# Designing a minibinder for lactoylglutathione lyase

The target is lactoylglutathione lyase from Eubacteriales, and the sequence used here may be just one domain of it. The binder is a helical miniprotein of 93 residues.

Target sequence: MKFCWTTIHVKSLEESIRFYHNIIGLGIVSQFEAGPHMKIAMLGEPGNALIELIEQNGISQESKGISIGFEVPSIEEAMAMVKQNQIEIKSGPFSPAPSTTFFFVEDPNGLEVQIVQHG

Starting binder: GSAERIAELNQEREEYAAEIRRIARILDENPNLSDDERKSLIQQLMDANNAYWDAYLALGELGANEPVRSEAEPIFTIVSNQVRDYYLKLAAQ

The predicted pose of the binder on its target:
Amino acid sequence: MKFCWTTIHVKSLEESIRFYHNIIGLGIVSQFEAGPHMKIAMLGEPGNALIELIEQNGISQESKGISIGFEVPSIEEAMAMVKQNQIEIKSGPFSPAPSTTFFFVEDPNGLEVQIVQHG
Amino acid sequence: GSAERIAELNQEREEYAAEIRRIARILDENPNLSDDERKSLIQQLMDANNAYWDAYLALGELGANEPVRSEAEPIFTIVSNQVRDYYLKLAAQ
């Protein structure tokens, strides 16, 4: 078995692409629409696990107990970047070990996102 | 009246659900379709999906979509799987 993607049901595909592509920096692998009731984007890098964003009218999103992590080279630069993009730091920074520092934000859908520096 | 409109919307919804399942079966059973044939079927599938959800949401505005909510989830899954597979294959070419 291979972990191929995680699906996030989103309120606005455009807003979530702005967060995951323009701010976080994931590539757009594909994007397509089946009219106003189904809009889908696949984000990440080919050959790796992807993030699938689905906007579907009439379907509400609920997510509990899930956090998505992104590794960055500099926690201080990442904190400045999210603040510059008017993203609130929900909690942190935390450093449970000298080689690990992380903080949390929310995506536009209320999903918890961890930004972590290793090393 | 509202009862006649609800019956009409449910008939439309059921017809589009059947159309979605028919097209999806054709796509599954015919891996060697031409690119033009596959594109046309995917477009028909997306059009039928749009019409299905228009009817479903119109039922919701009349307070009448809860009895058919469980039927809607498989319809979304069928369409999203077929459309995703199609566009991922195009991206790989």
């Amino acid at each position: 078995m291979k972990f191929c993607w995680t699906t996030i049901h989103v309120k606005s595909l455009e807003e979530s692409i702005r967060f995951y592509h323009n701010i976080i920096g994931l590539g757009i692998v594909s994007q397509f629409e089946a009219g106003p009731h189904m809009k889908i984007a696949m984000l990440g890098e080919p050959g790796n696990a992807l993030i699938e964003l689905i906007e579907q009218n009439g379907i509400s999103q609920e997510s509990k107990g899930i956090s998505i992590g992104f590794e960055v080279p500099s926690i201080e630069e990442a904190m400045a970047m999210v603040k510059q993009n008017q993203i609130e730091i929900k909690s942190g920074p935390f450093s449970p070990a000298p080689s690990t520092t992380f903080f949390f934000v929310e995506d536009p859908n209320g999903l918890e996102v961890q930004i972590v520096q290793h090393g | 009246g509202s009862a006649e409109r609800i019956a009409e919307l449910n008939q439309e919804r059921e017809e589009y659900a059947a159309e979605i399942r028919r097209i999806a079966r054709i796509l599954d059973e015919n891996p060697n379709l031409s690119d033009d044939e596959r594109k046309s079927l995917i477009q028909q599938l997306m059009d039928a999906n749009n019409a299905y959800w228009d009817a479903y949401l119109a039922l919701g505005e009349l307070g009448a979509n809860e009895p058919v909510r469980s039927e809607a989830e498989p319809i979304f899954t069928i369409v999203s799987n077929q459309v995703r597979d199609y566009y991922l294959k195009l991206a790989a070419q």

The site spans several of the target's strands, which carry W5, V29, F32, A34, M38, M42, E52 and Q56, along with loops at P36–H37 and N57–Q61. All structures and binding effects described here are computed, not measured.

Each candidate mutates the best binder so far, called the parent, and is compared with it.

## 1. L57Y and R84A

These mutations enlarge a leucine on helix 2 and remove a positive charge from helix 3. The starting binder cannot be placed reliably on the target, so its contacts are unknown. The variant is predicted to engage the target less strongly than the parent. Its placement is also uncertain, and neither mutation can be singled out.

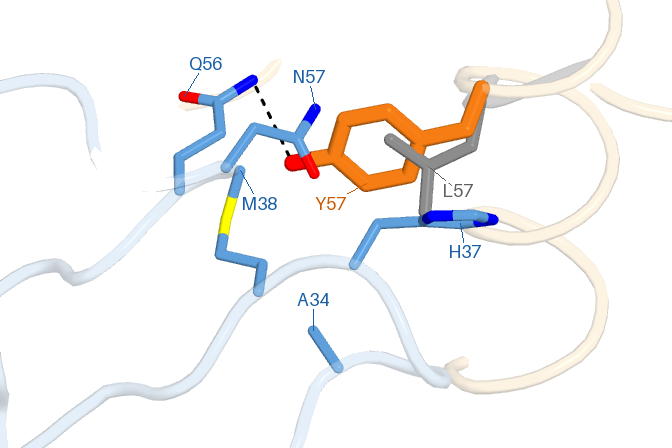
L57Y near target H37, M38 and Q56, with the parent overlaid on the variant's pose (old side chain gray, new orange, target blue). Throughout, dashed lines are the polar contacts of just the one model drawn; a bond that most other predictions lack is treated as absent in the text.

## 2. V79R

A small hydrophobic residue on helix 3 becomes long and charged. The predicted effect, relative to the parent, is reduced binding. Burying arginine can be costly, but there is no dependable structure to show whether that happens here.

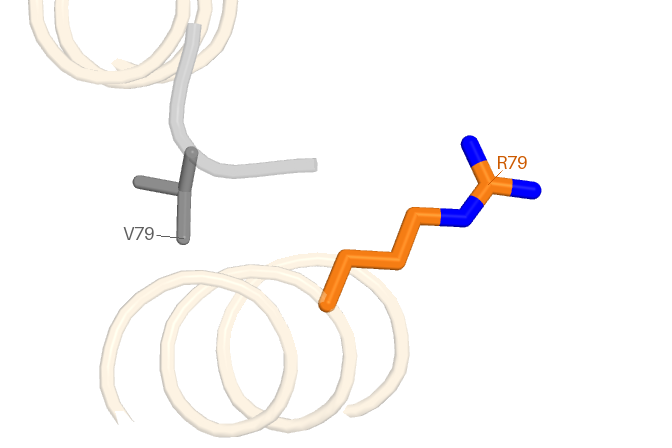
V79R, with the parent overlaid on the variant's pose and no target residue near enough to draw.

## 3. R84E and Y87I

Helix 3 has a charge reversed and an aromatic ring removed. In predicted binding, the advantage goes to the parent. Neither complex is well defined, leaving the cause open.

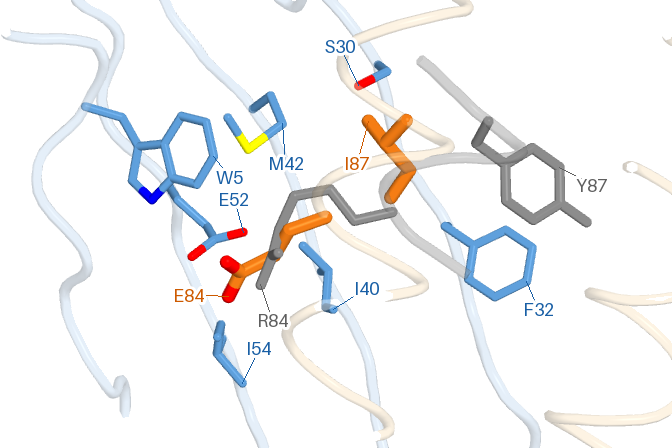
R84E and Y87I near target W5, F32, M42 and E52.

## 4. M46R and F76D

Two hydrophobic residues, on helices 2 and 3 respectively, become charged. Modeling suggests that the pair loosens binding. Lost hydrophobic surface could contribute, though no reliable contacts support that idea.

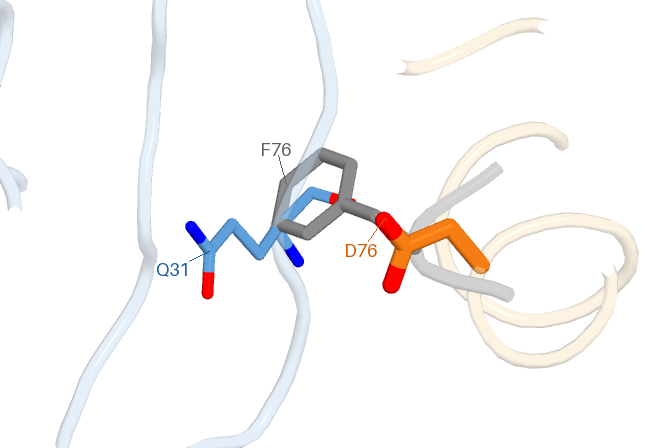
F76D near target Q31, with the parent overlaid on the variant's pose.

## 5. F76Y and L88I

Next come two conservative mutations on helix 3, adding a hydroxyl and moving a branch point. The predicted call: reduced binding. The binder's position remains unresolved, as does the reason.

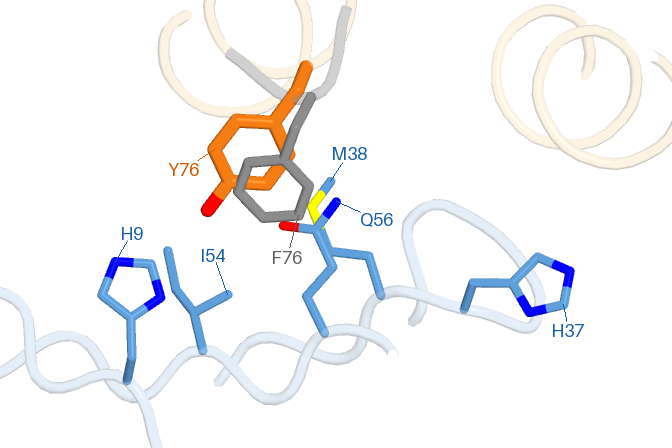
F76Y near target H37, M38, I54 and Q56.

## 6. R84K

Lysine keeps the positive charge but replaces arginine's flat guanidinium group with an amine. This variant is expected to engage the target less strongly than the parent. No contacts can be assigned, but the result suggests that charge alone is not enough at position 84.

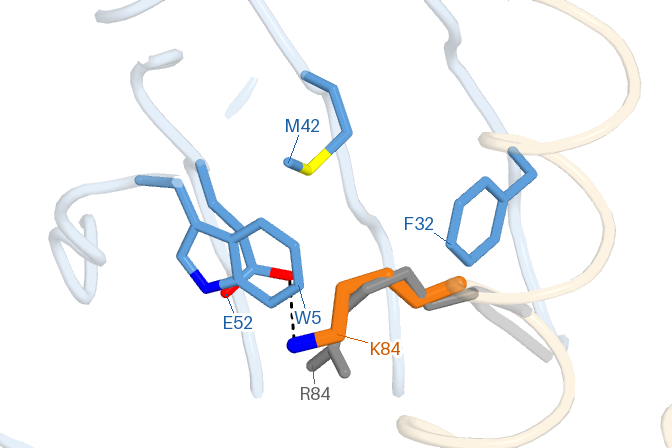
R84K near target W5, F32, M42 and E52.

## 7. M46K and F76I

Still on the starting binder, helix 2 gains a lysine and helix 3 trades a ring for a smaller, branched side chain. The predicted effect on binding is a large improvement.

The binder now has a well-defined position. Its K46 hydrogen-bonds to the backbone of target E33 and rests against target A34, while its I76 sits among target M38, Q56 and I59. Isoleucine may fit where an aromatic ring is too bulky and aspartate too polar, and lysine may add a polar anchor. Their contributions cannot be separated, and both carry forward in the new parent.

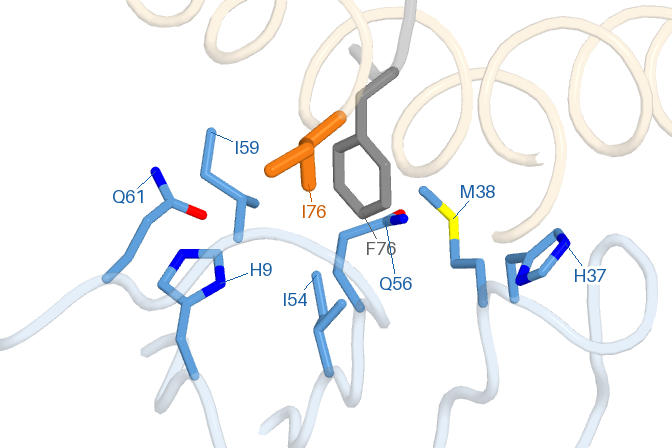
F76I near target M38, Q56 and I59.

## 8. N50S and W53M

On the parent's helix 2, N50 touches target P36 and hydrogen-bonds to target H37, while W53 lies against target H37, Q56 and I59. With both made smaller, predicted binding favors the parent by a wide margin. The variant has no clear placement. Flexible methionine may be a poor substitute for a broad ring, but losing asparagine could matter too.

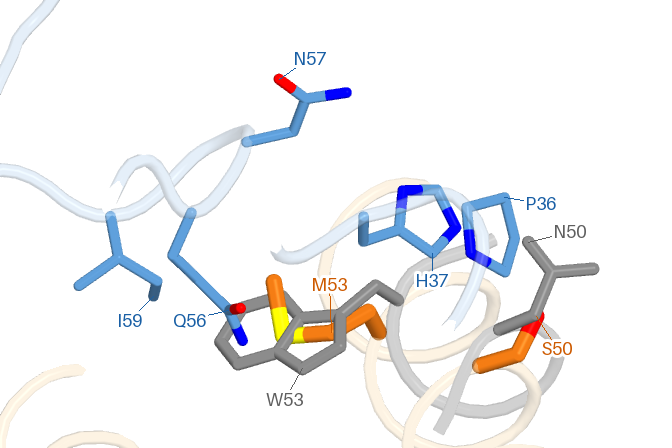
W53M and N50S near target P36, H37, Q56 and I59.

## 9. L88M

The binder's L88, late in helix 3, only grazes target S30 and M42. The modeled complex suggests that methionine tightens binding. M88 settles against target V29 and M42, probably because its longer, unbranched chain reaches that hydrophobic patch more easily. Binder L57 also gains contact with target H37. This candidate becomes the parent.

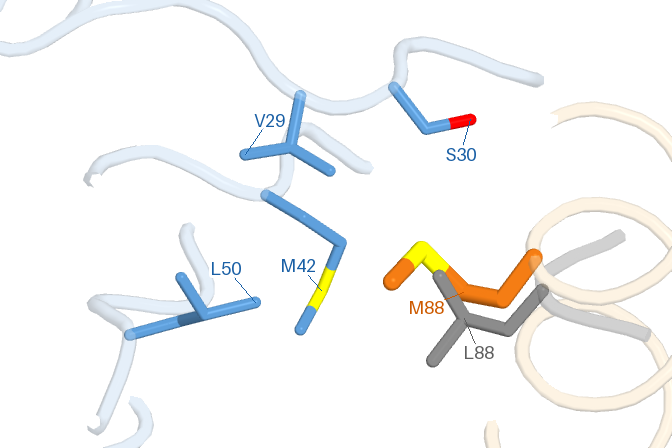
L88M near target V29, S30, M42 and L50.

## 10. W53N

Here a small polar amide replaces the ring that covers target H37, Q56 and I59. The predicted call: much weaker binding. This single mutation leaves the binder without a reliable position, suggesting that tryptophan's broad surface anchors it at the target's loops.

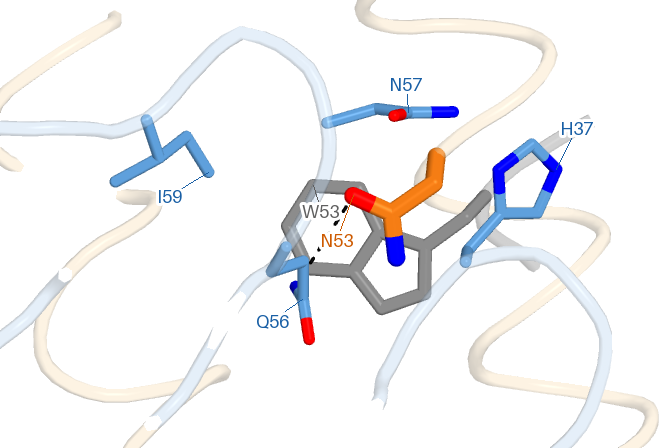
W53N near target H37, Q56, N57 and I59.

## 11. N49V and W53N

The same tryptophan mutation is paired with valine in place of binder N49, which hydrogen-bonds to the backbone of target A34. The variant is predicted to engage the target far less strongly than the parent, and its placement is uncertain. Valine's side chain cannot make that bond, but W53N alone already causes a large loss, so this says little about N49.

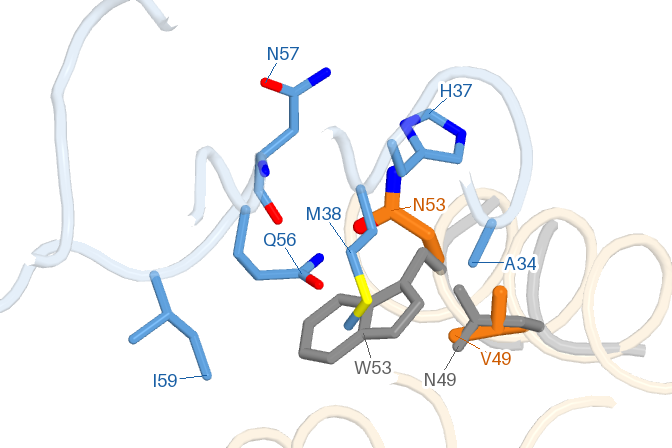
W53N and N49V near target A34, H37 and Q56, with the variant overlaid on the parent's pose.

## 12. Y87I

The binder's Y87, on helix 3, leans on target F32. The computed effect of isoleucine here is a sharp reduction in binding, and no dependable complex emerges. Hydrophobicity alone seems insufficient: a short, branched side chain probably cannot reproduce the contact between two aromatic rings.

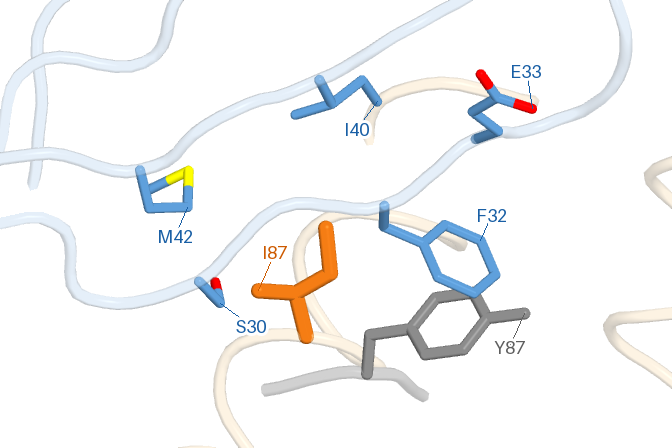
Y87I near target S30, F32 and M42.

## 13. K46V and N50S

In the parent, K46 bonds to the backbone of target E33 and touches target A34, while N50 meets target P36 and H37. Variant versus parent in predicted binding: a tie.

V46 keeps the contact with target A34, S50 only brushes target G35, P36 and H37, and binder L57 loses touch with target G58. The hydrogen bonds from both positions disappear, suggesting that neither is essential. The parent stays.

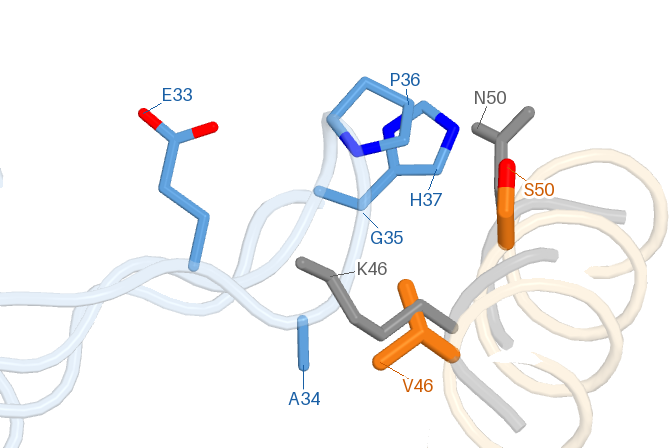
K46V and N50S near target E33, A34, P36 and H37.

## 14. N50S and V83L

Serine again replaces the asparagine bonded to target H37, while binder V83, which touches target F32 and A34, grows by one carbon. The modeled complex suggests tighter binding than the parent's.

L83 keeps the same partners, and S50 only skims target residues A34 to H37. Binder N49 gains packing against target A34, while binder L57, I76 and R84 lose contact with target G58, M38 and F32, respectively. Leucine may fill its space better, but the contacts do not clearly explain the gain, and neither mutation is tested alone. Both carry forward in the new parent.

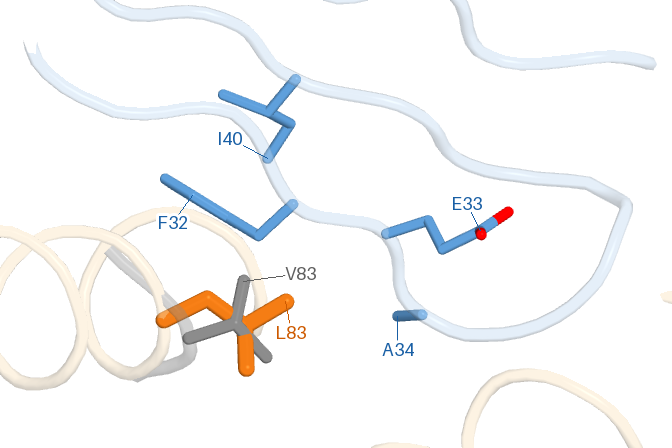
V83L near target F32, E33, A34 and I40.

## 15. L83A and M88L

This candidate trims the leucine facing target F32 and A34 and reverts the methionine facing target V29 and M42. The predicted call: greatly reduced binding. The variant cannot be positioned reliably, plausibly because helix 3 gives up hydrophobic reach at two points.

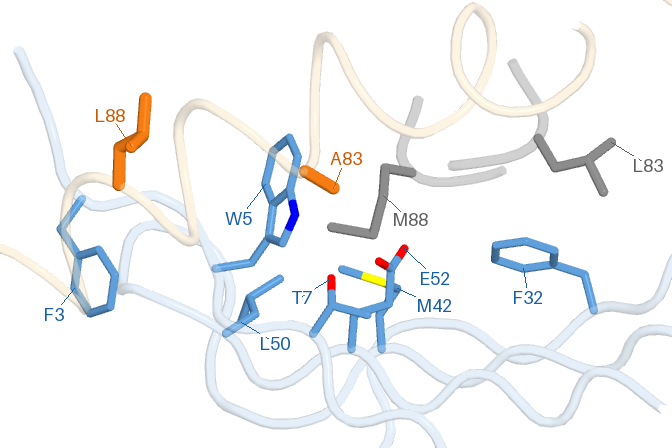
M88L and L83A near target W5, F32 and M42, with the variant overlaid on the parent's pose.

## 16. W53M and Y87S

Two binder rings are removed: W53, against target H37, Q56 and I59, and Y87, against target F32. The variant is expected to engage the target far less strongly than the parent. It has no clear placement, consistent with the earlier losses on replacing either ring alone.

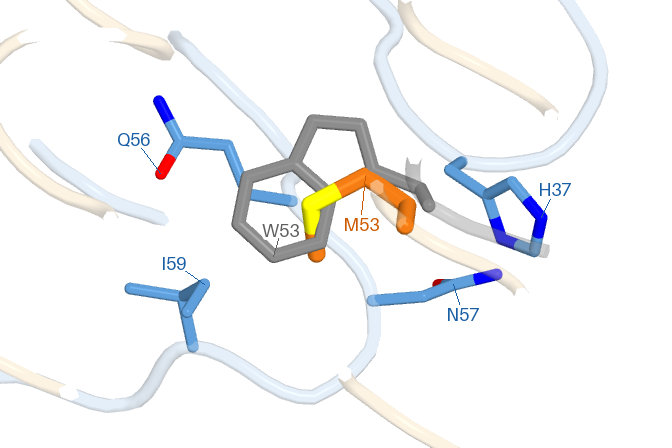
W53M near target H37, Q56, N57 and I59.

## 17. K46I and V79W

In the current parent, K46 touches target A34 and V79 touches target M38. The predicted effect of these mutations is a large drop in binding, with no well-defined complex. Since valine is tolerated at 46 in candidate 13, crowding by tryptophan at 79 seems the likelier cause, though it is not isolated.

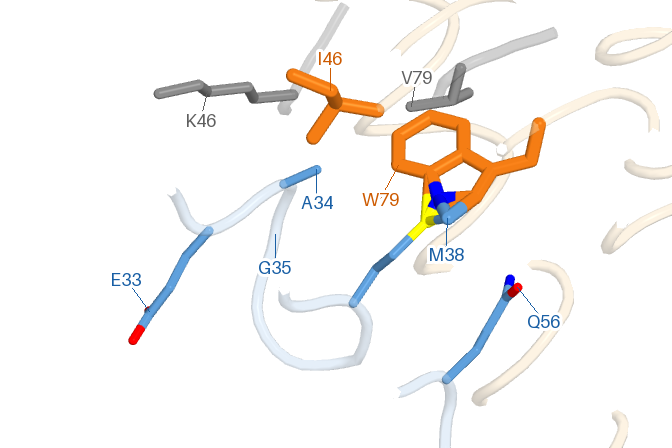
V79W and K46I near target A34, M38 and Q56.

## 18. L83V and Y87W

Binder L83 and Y87 share target F32, and L83 also reaches target A34. With the first shortened and the second enlarged, the predicted binding advantage goes heavily to the parent.

Both new residues still touch target F32. However, binder V83 and N49 no longer pack against target A34, and binder M88 leaves target V29 and M42. Binder S50, I76 and R84 gain contacts with target P36, M38 and F32, respectively, apparently without compensating. The altered shapes may shift how helix 3 sits on the strands.

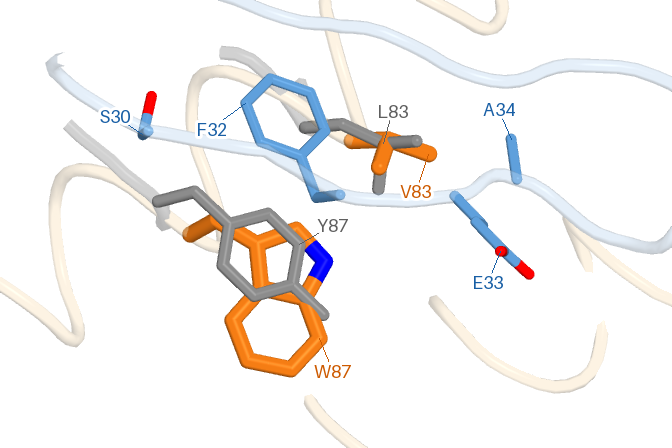
L83V and Y87W near target S30, F32, E33 and A34.

## 19. R69V and E73H

Early in helix 3, binder R69 hydrogen-bonds to the backbone of target S60, while binder E73 hardly reaches target I59 and Q61. The modeled complex suggests that this pair of mutations loosens binding. H73 now rests against target I59 and Q61, but V69 makes no consistent contact. The new packing may not repay the lost hydrogen bond, and the parent stays.

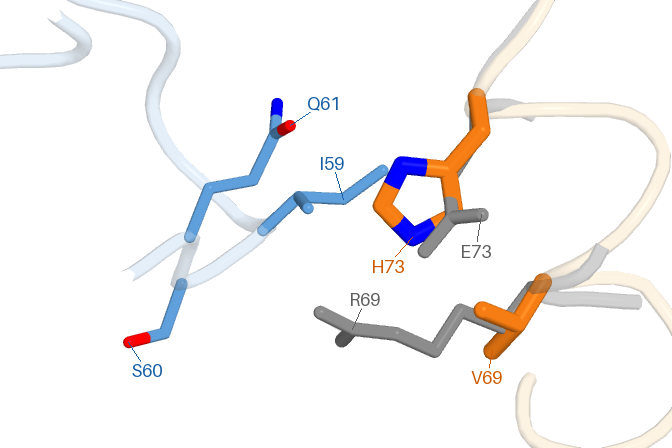
E73H and R69V near target I59, S60 and Q61.

## The best design and what this target wants

Candidate 14 is the best overall. It carries M46K, N50S, F76I, V83L and L88M, has a confidently modeled interface, and is predicted to bind far better than the starting binder.

Final binder: GSAERIAELNQEREEYAAEIRRIARILDENPNLSDDERKSLIQQLKDANSAYWDAYLALGELGANEPVRSEAEPIITIVSNQLRDYYMKLAAQ

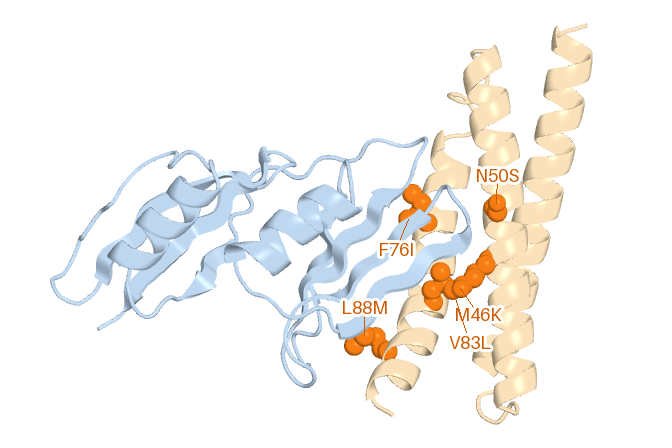
The final complex, with the target pale blue, the binder pale orange and side chains that differ from the start as orange spheres.

The predictions favor two aromatic anchors on the binder: tryptophan at 53, against target H37, Q56 and I59, and tyrosine at 87, against target F32. A single mutation at either is enough to cause a large predicted loss.

Along helix 3, they favor hydrophobic side chains of moderate size: I76 against target Q56, V79 against target M38, L83 against target F32 and A34, and M88 against target V29 and M42. Of the gains, only methionine's is isolated. Arginine appears preferable to lysine at 84, perhaps because it can both lie against target W5 and M42 and form a salt bridge with target E52, as it does in the final model.

Around this core, binder N49 and R69 hydrogen-bond to the target backbone at A34 and S60, and binder D54 bonds to target H37. Binder K46, Y56 and L57 add packing against target A34, I59 and H37, respectively. None of these is tested alone. Positions 46 and 50 look more permissive, accepting lysine or valine and asparagine or serine in the combinations tried.

The predictions argue against removing either aromatic anchor or replacing R84. They also disfavor arginine at 79 and, on the less direct evidence of paired mutations, a bulky ring at 76 or 79, aspartate at 76, a shorter side chain at 83, a larger ring at 87 and the loss of R69.